Reshaping a minibinder against a nematode globin

The target was a globin domain-containing protein from Rhabditida, an order of nematodes, and the sequence used may be just one domain of it. The site was a mostly helical surface beside a loop, combining hydrophobic side chains with polar and charged ones.

Target sequence: MVNVDLLKKHASQYKLTRDTAGEYHKQLFTLHPEIAKYYDAEDIDPDSIPKAQKFIMLGQQELQFFFRLPDVVDNERQWRSALSSFKETFGDNNVPMSEFNKVTDAFLAAMQKNAGGVTPEQKKEWEELLAKAYADMKTWGWY

Starting binder, 63 residues: MSKKEKREAVVLALIKYYLKHPEAFSKEEEKELMRAIDKQFSDDDELFEKLSKIFRKVKRLKQ

Predicted structure:
Amino acid sequence: MVNVDLLKKHASQYKLTRDTAGEYHKQLFTLHPEIAKYYDAEDIDPDSIPKAQKFIMLGQQELQFFFRLPDVVDNERQWRSALSSFKETFGDNNVPMSEFNKVTDAFLAAMQKNAGGVTPEQKKEWEELLAKAYADMKTWGWY
Amino acid sequence: MSKKEKREAVVLALIKYYLKHPEAFSKEEEKELMRAIDKQFSDDDELFEKLSKIFRKVKRLKQ
Repeated sequence: MVNVDLLKKHASQYKLTRDTAGEYHKQLFTLHPEIAKYYDAEDIDPDSIPKAQKFIMLGQQELQFFFRLPDVVDNERQWRSALSSFKETFGDNNVPMSEFNKVTDAFLAAMQKNAGGVTPEQKKEWEELLAKAYADMKTWGWY
Repeated sequence: MSKKEKREAVVLALIKYYLKHPEAFSKEEEKELMRAIDKQFSDDDELFEKLSKIFRKVKRLKQ
């Protein structure tokens, strides 16, 4: 069972603002440059991503989705609804759902920078939560 | 649903529409939406009145 209280607390440490909203995509394109093509960002230096209005907006959306997951993982209907939002966002950007397996290290890197760091226990619990998300979406046939 | 939760939902709905249809937003509307990201947990009634106007416009465009 994922330690939802630990993850809720860790998520609350991320002050989501215009200055921090773009960090997830900066990390995503740094760690997985092949994903940048779906966002028309192949020619953008990842260090410039947090300044781009598109990625501030998209980052606000995606980080809120991540932060909602610990709140809903124990309620199957809400869990499926929350993951449905990820699926919709990937579809809107023409990102194959199979690329979801690349989000965990990017998300953790953003948490390391903007949520006071990531302890080994926090890392393990986020990895377990997102692995469950990946497995459930596969079971549901979404990829 | 709390006042804060309703305002967060409006901001997220506007962001979602903006990402698909940026051309539907004036430069001033873009700036208001960007300000909302910094203030999504604030009690800035003037800002959210402006966002409500944008939200009503977006709802008409979706019809």

Binder helices 1 and 2 initially gathered around target Met57, with salt bridges to target Arg18, Glu88 and Asp92. All structures and outcomes here were computed, not measured. Each trial altered the best design so far, and replacements were carried forward only where stated.

1. Leu12Tyr, Lys20Tyr and Leu33Ile were made together in the binder. Leu12 had grazed target Gln61, Lys20 had formed a salt bridge with target Asp92, and Leu33 had rested on target Met57. The variant's predicted binding underperformed the starting design's. It could not be placed reliably on the target. Losing the charge pair or crowding helix 1 with aromatic rings may have hurt, but the effects could not be separated.

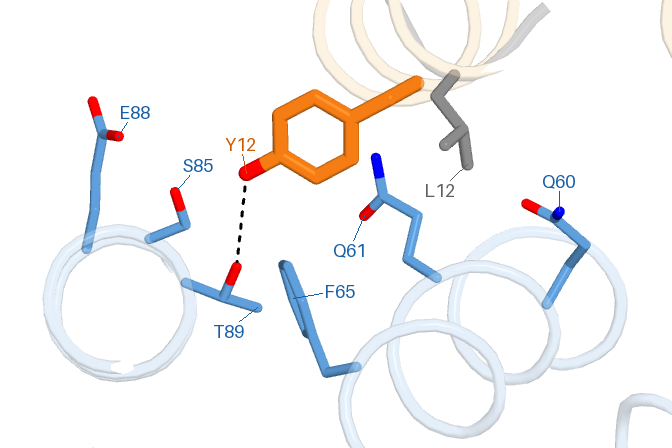
Leu12Tyr near target Gln60, Gln61, Phe65 and Glu88, with the old side chain gray, the new one orange and target residues blue. Dashes in these pictures mark polar contacts in a single prediction; the text counts only contacts that most of the models share.

2. Met34Tyr changed a helix 2 residue that lay against target Arg18, Gln53, Ile56 and Met57. The binder bearing it was predicted to engage the target less tightly than the starting design. Tyrosine kept those neighbours and hydrogen-bonded to target Gln53, while binder Ile37 lost contact with target Arg18. The rigid ring may have disturbed nearby packing in this version of the binder.

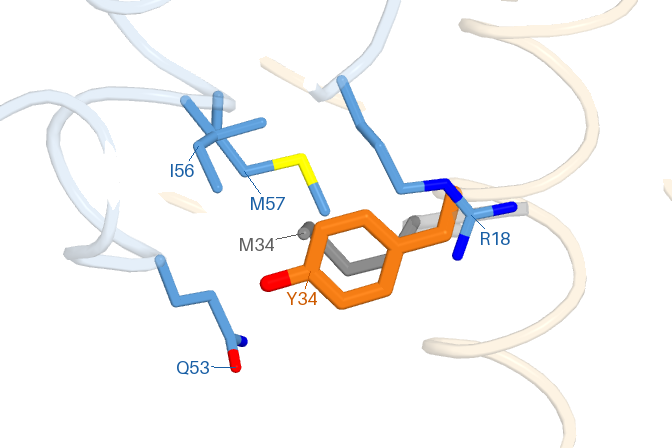
Met34Tyr among target Arg18, Gln53, Ile56 and Met57.

3. Leu19Val, Lys20Thr and Glu30Phe came next. Leu19 had sat against target Met57 and Leu58, Lys20 had paired with target Asp92, and Glu30 had brushed target Gln53 and Met57. The result was a large loss in predicted affinity, with no dependable binding arrangement. Valine and threonine are shorter than the residues they replaced and less suited to helices, so reach and helix stability may both have suffered.

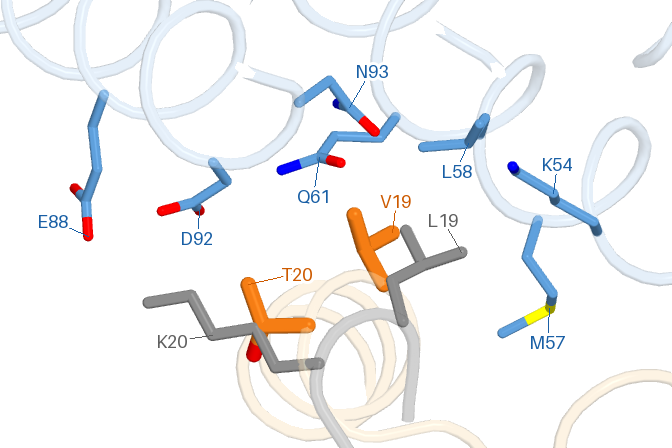
Leu19Val and Lys20Thr near target Met57, Leu58, Glu88 and Asp92.

4. Leu19Pro, Met34Arg and Ile37Val were combined. Leu19 and Met34 had both touched target Met57 and its neighbours, while Ile37 had met target Thr17, Arg18 and Gln60. Modelled binding fell far short of the starting design's, and the binder's position became uncertain. Proline disrupts helices, arginine is costly to bury and valine offers less packing surface, so any of them could have contributed.

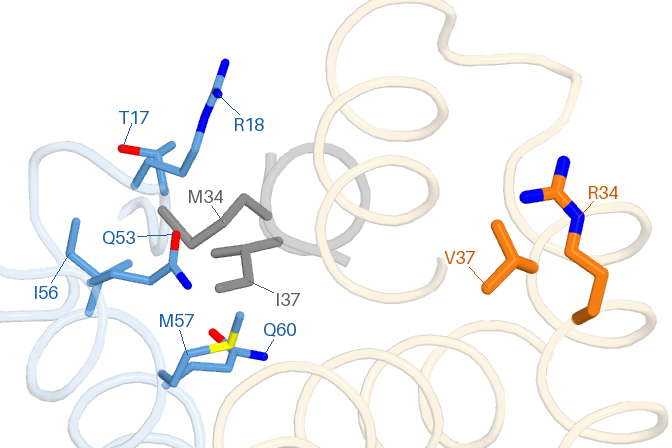
Ile37Val and Met34Arg, laid onto the earlier design's pose, near target Thr17, Arg18, Met57 and Gln60.

5. Lys20Arg and Leu33Phe altered the binder's partners for target Asp92 and Met57, respectively. This binder was predicted to engage the target far less tightly than the starting design. No trustworthy complex emerged. Although charge and hydrophobic character were preserved, one or both of the larger side chains may have fitted poorly.

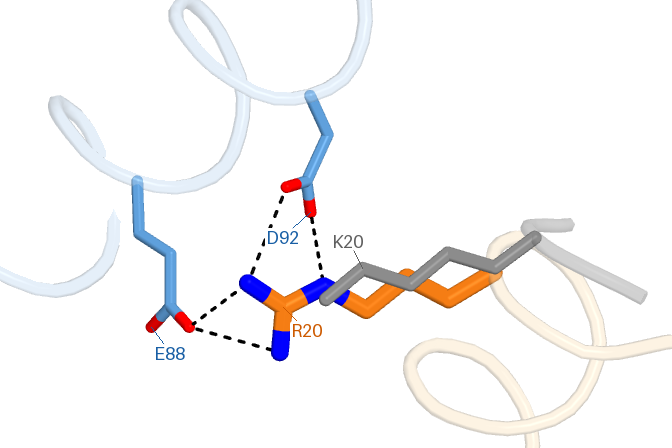
Lys20Arg beside target Glu88 and Asp92.

6. Leu12Met, Glu32Leu and Met34Glu were tried together. Leu12 had only skimmed target Gln61, Glu32 had no lasting target contact, and Met34 had covered target Arg18, Gln53, Ile56 and Met57. The prediction was a gain in affinity, and all three were carried forward. Met12 lay against target Gln61 and Gln64, with a backbone hydrogen bond to the former, which binder Ile15 now touched too. Glu34 stayed against target Arg18 and hydrogen-bonded to target Gln53 but gave up the hydrophobic contacts, while Leu32 found no steady partner. Methionine's flexible reach at position 12 was a plausible cause, though it was not tested alone.

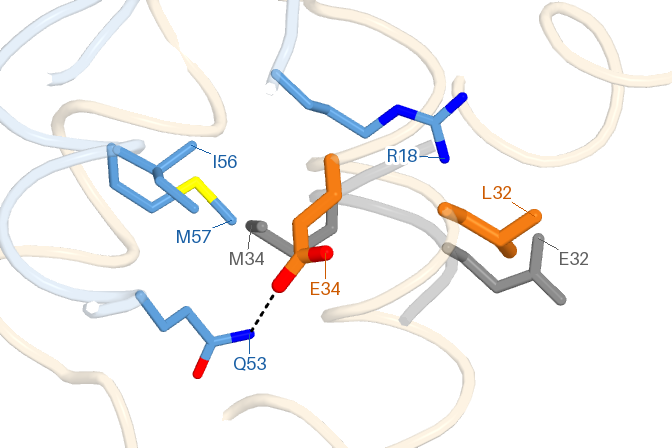
Met34Glu and Glu32Leu, with target Arg18, Gln53, Ile56 and Met57.

7. Asp38Glu lengthened a helix 2 residue that touched target Thr17 and held target Arg18 through packing, a salt bridge and a hydrogen bond to its backbone. The variant's predicted binding greatly underperformed that of the best design so far. Glu38 kept the salt bridge and the threonine contact but lost the hydrogen bond and the packing against the arginine. Among other shifts, binder Tyr18 lost its hydrogen bond to target Gln53. The extra methylene probably pushed the carboxylate out of position.

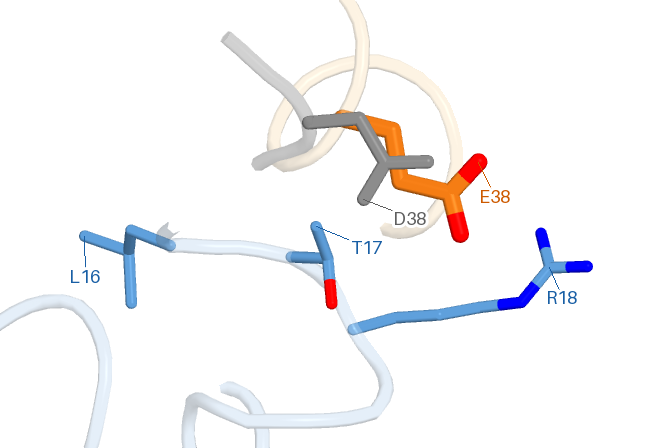
Asp38Glu beside target Leu16, Thr17 and Arg18.

8. Glu34Tyr replaced the glutamate that touched target Arg18 and hydrogen-bonded to target Gln53. The binder bearing it was predicted to engage the target more tightly than the best design so far, and it was kept. Tyr34 spread across target Arg18, Gln53, Ile56 and Met57, probably helping by restoring hydrophobic cover, although binder Ile37 again lost target Arg18. In trial 2, tyrosine had been compared with methionine, which already supplied that cover, and binder positions 12 and 32 had also differed.

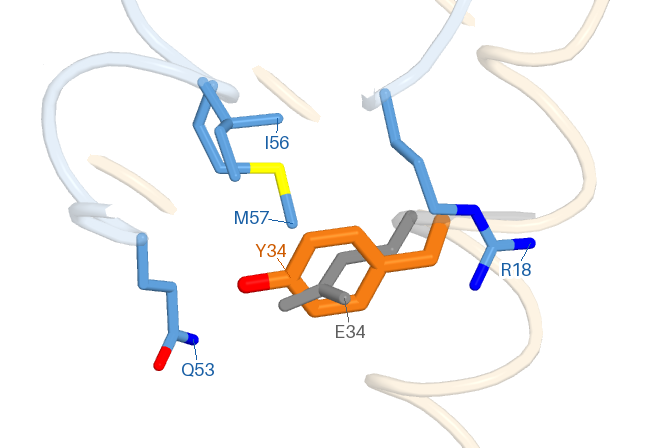
Glu34Tyr among target Arg18, Gln53, Ile56 and Met57.

9. Ile15Ser changed a helix 1 residue nestled against target Met57, Gln60 and Gln61. Computed affinity dropped sharply, and the binder had no reliable placement. A small polar serine probably left a gap in the middle of the interface.

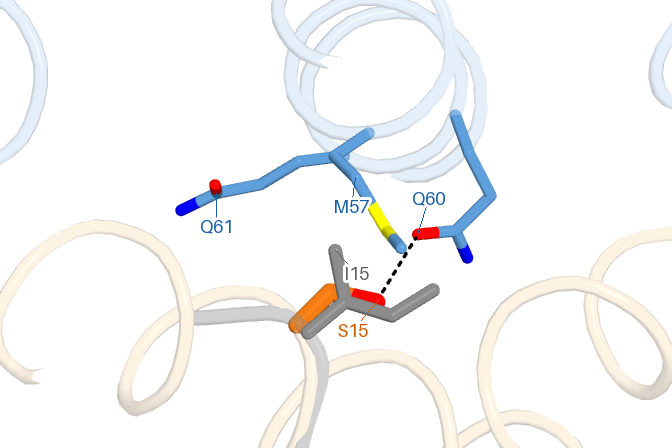
Ile15Ser facing target Met57, Gln60 and Gln61.

10. Lys39Glu reversed the charge of a helix 2 residue that leaned on target Leu16. The variant's modelled binding was far weaker than that of the best design so far. Glu39 made no lasting target contact. The lost packing, the changed charge or both may have been responsible.

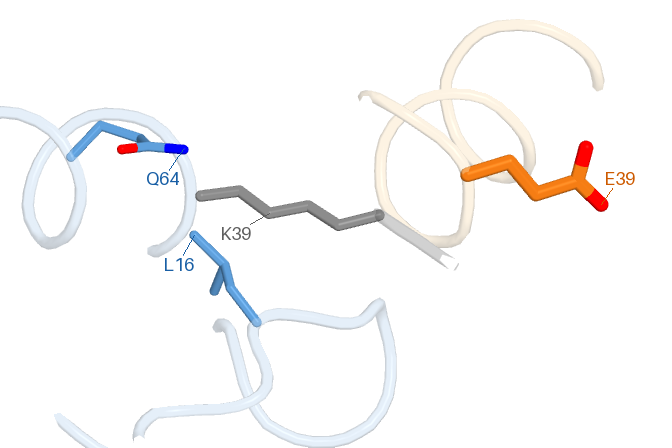
Lys39Glu near target Leu16 and Gln64.

11. Glu30Asn shortened and neutralized a helix 2 side chain that by now hydrogen-bonded to target Gln53. This binder was expected to engage the target less tightly than the best design so far. Yet Asn30 kept the hydrogen bond, and both it and binder Tyr18 gained packing against that glutamine. The contacts did not explain the loss.

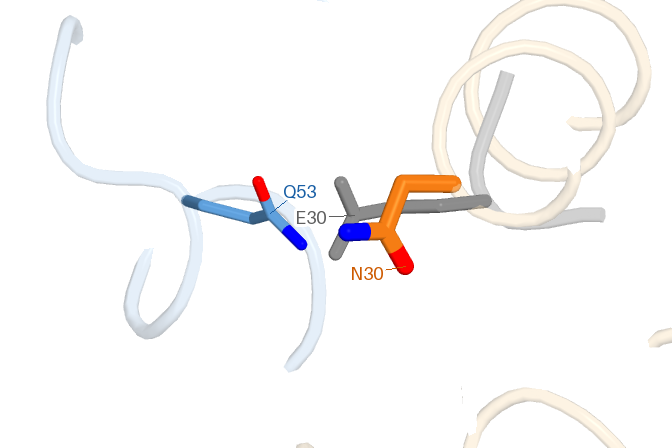
Glu30Asn beside target Gln53.

12. Ile15Asn was paired with Gln40Lys. Ile15 had pressed against target Met57, Gln60 and Gln61, whereas Gln40, in a binder loop, had only grazed target Lys15. The outcome was a large loss in predicted affinity, without a well-defined complex. As in trial 9, a polar residue at position 15 was a likely cause, though the new lysine may have contributed.

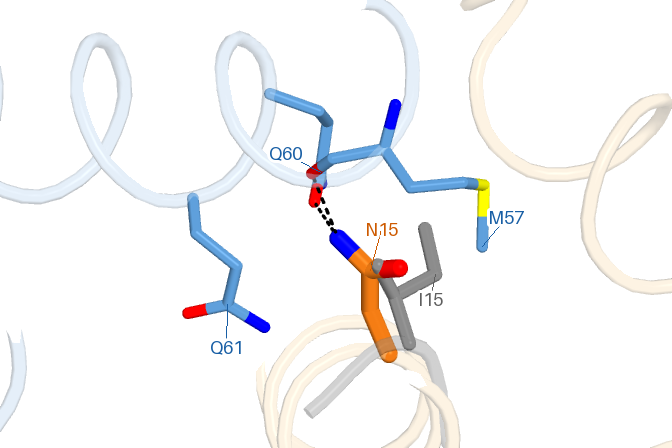
Ile15Asn facing target Met57, Gln60 and Gln61.

13. Lys39Leu put a hydrophobic residue in place of the lysine resting on target Leu16. Predicted binding underperformed that of the best design so far by a wide margin. Leu39 had no steady target partner, although binder Ile37 regained target Arg18. Together with trial 10, this suggested that lysine's length or positive charge mattered, since a neutral replacement was also costly.

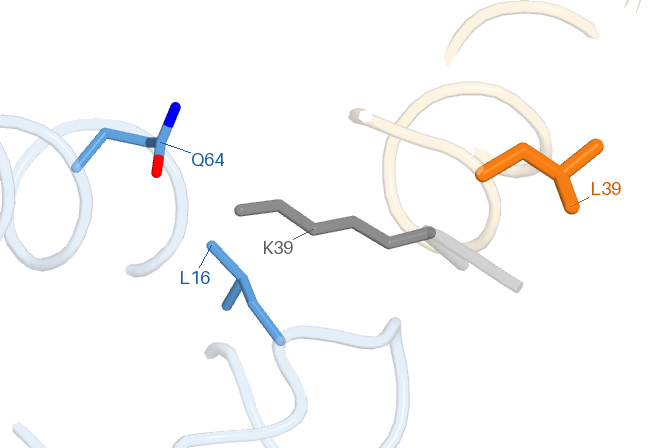
Lys39Leu near target Leu16 and Gln64.

14. Glu8Met and Glu30Ile exchanged two acidic residues for hydrophobic ones. Glu8, in helix 1, had no persistent target contact, and Glu30 had hydrogen-bonded to target Gln53. The binder bearing both was predicted to engage the target more tightly than the best design so far, and both were retained. Met8 reached target Gln64, Ile30 settled against target Gln53, and binder Gln40 gained hydrogen bonds to target Gln60 and Gln64. Glutamine's methylene groups offer a surface for nonpolar packing, which may explain the gain, but neither replacement was isolated.

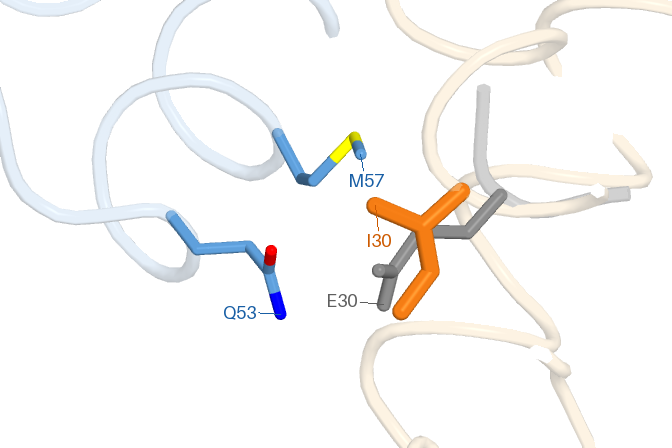
Glu30Ile near target Gln53 and Met57.

15. Tyr34Ile, Arg35Lys and Gln40Asn were combined. Tyr34 had covered target Arg18, Gln53, Ile56 and Met57, by now also hydrogen-bonding to the glutamine, and Arg35 had brushed target Arg18. Gln40 had touched target Leu16 and hydrogen-bonded to target Gln60 and Gln64. The result was a loss in computed affinity. Ile34 lacked the hydrogen bond and the contact with target Ile56, Lys35 remained marginal, and Asn40 held no steady contact. Shorter reach at position 34, position 40 or both was the likely reason.

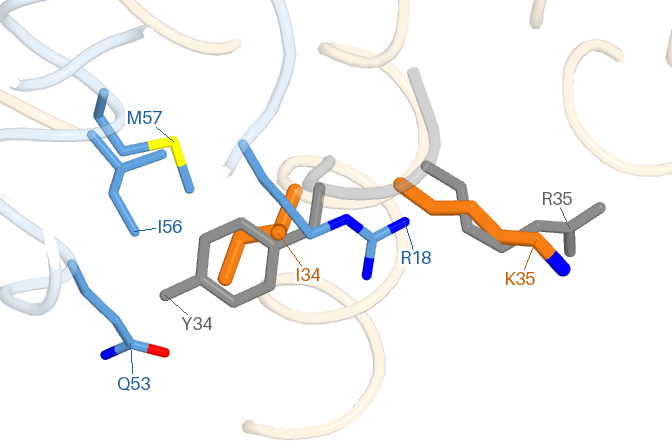
Tyr34Ile and Arg35Lys near target Arg18, Gln53, Ile56 and Met57.

16. Lys16Ala, Ile54Val and Arg56Glu were made together. Lys16 had formed a salt bridge with target Glu88, while the other two, in binder helix 3, had no regular target contact. The variant's predicted binding roughly paralleled that of the best design so far, and it was not adopted. Ala16 merely skimmed target Gln61. The salt bridge probably contributed little, as is common for exposed charge pairs, unless the other replacements offset its loss.

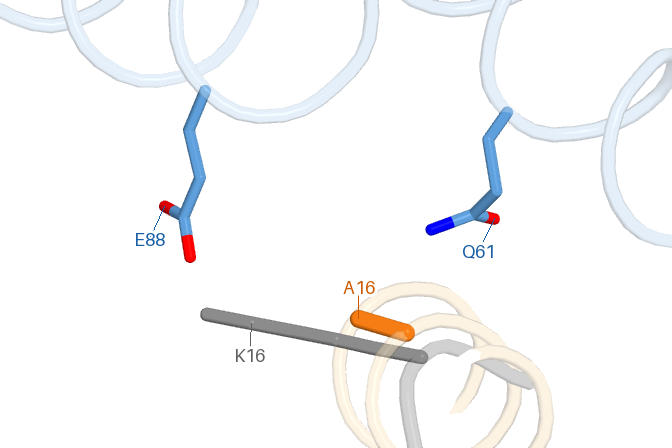
Lys16Ala near target Gln61 and Glu88.

The best design overall came from trial 14 and carried Glu8Met, Leu12Met, Glu30Ile, Glu32Leu and Met34Tyr relative to the start. Its predicted binding was far better than the starting design's, and its interface was modelled with confidence.

Final binder: MSKKEKRMAVVMALIKYYLKHPEAFSKEEIKLLYRAIDKQFSDDDELFEKLSKIFRKVKRLKQ

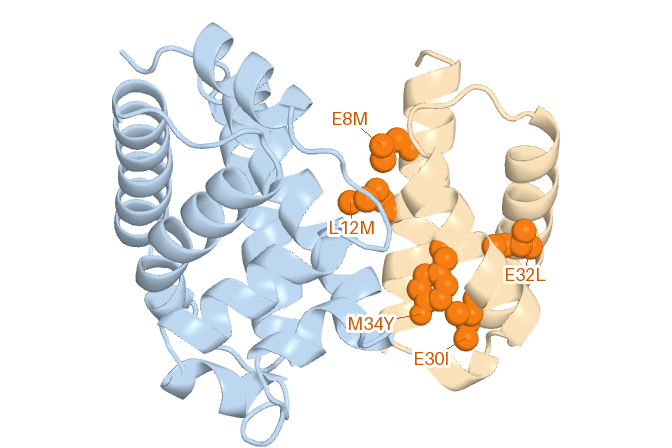
The final complex, with the target pale blue, the binder pale orange and side chains that differ from the start as orange spheres.

The predictions favored a hydrophobic centre around target Met57, supplied by binder Ile15, Tyr18, Leu19, Leu33 and Tyr34, with Ile37 nearby. The evidence for nonpolar bulk was clearest at position 15. At position 34, tyrosine beat glutamate but lost to methionine in the starting binder, so the ring was not necessarily ideal. Around this centre, the favored design laid Met8, Met12 and Ile30 against target glutamines, although each arrived alongside other replacements.

Near the target's loop, the predictions favored particular side chains on the binder: a short aspartate at 38 for target Arg18, lysine at 39 and probably glutamine at 40 to reach target Gln60 and Gln64. Binder Lys16 appeared dispensable, while every variant lacking Lys20 fared worse, though none changed it alone. The predictions argued against polar residues at 15, glutamate or leucine at 39, probably proline within helix 1, and assuming that a replacement as modest as Asp38Glu is harmless.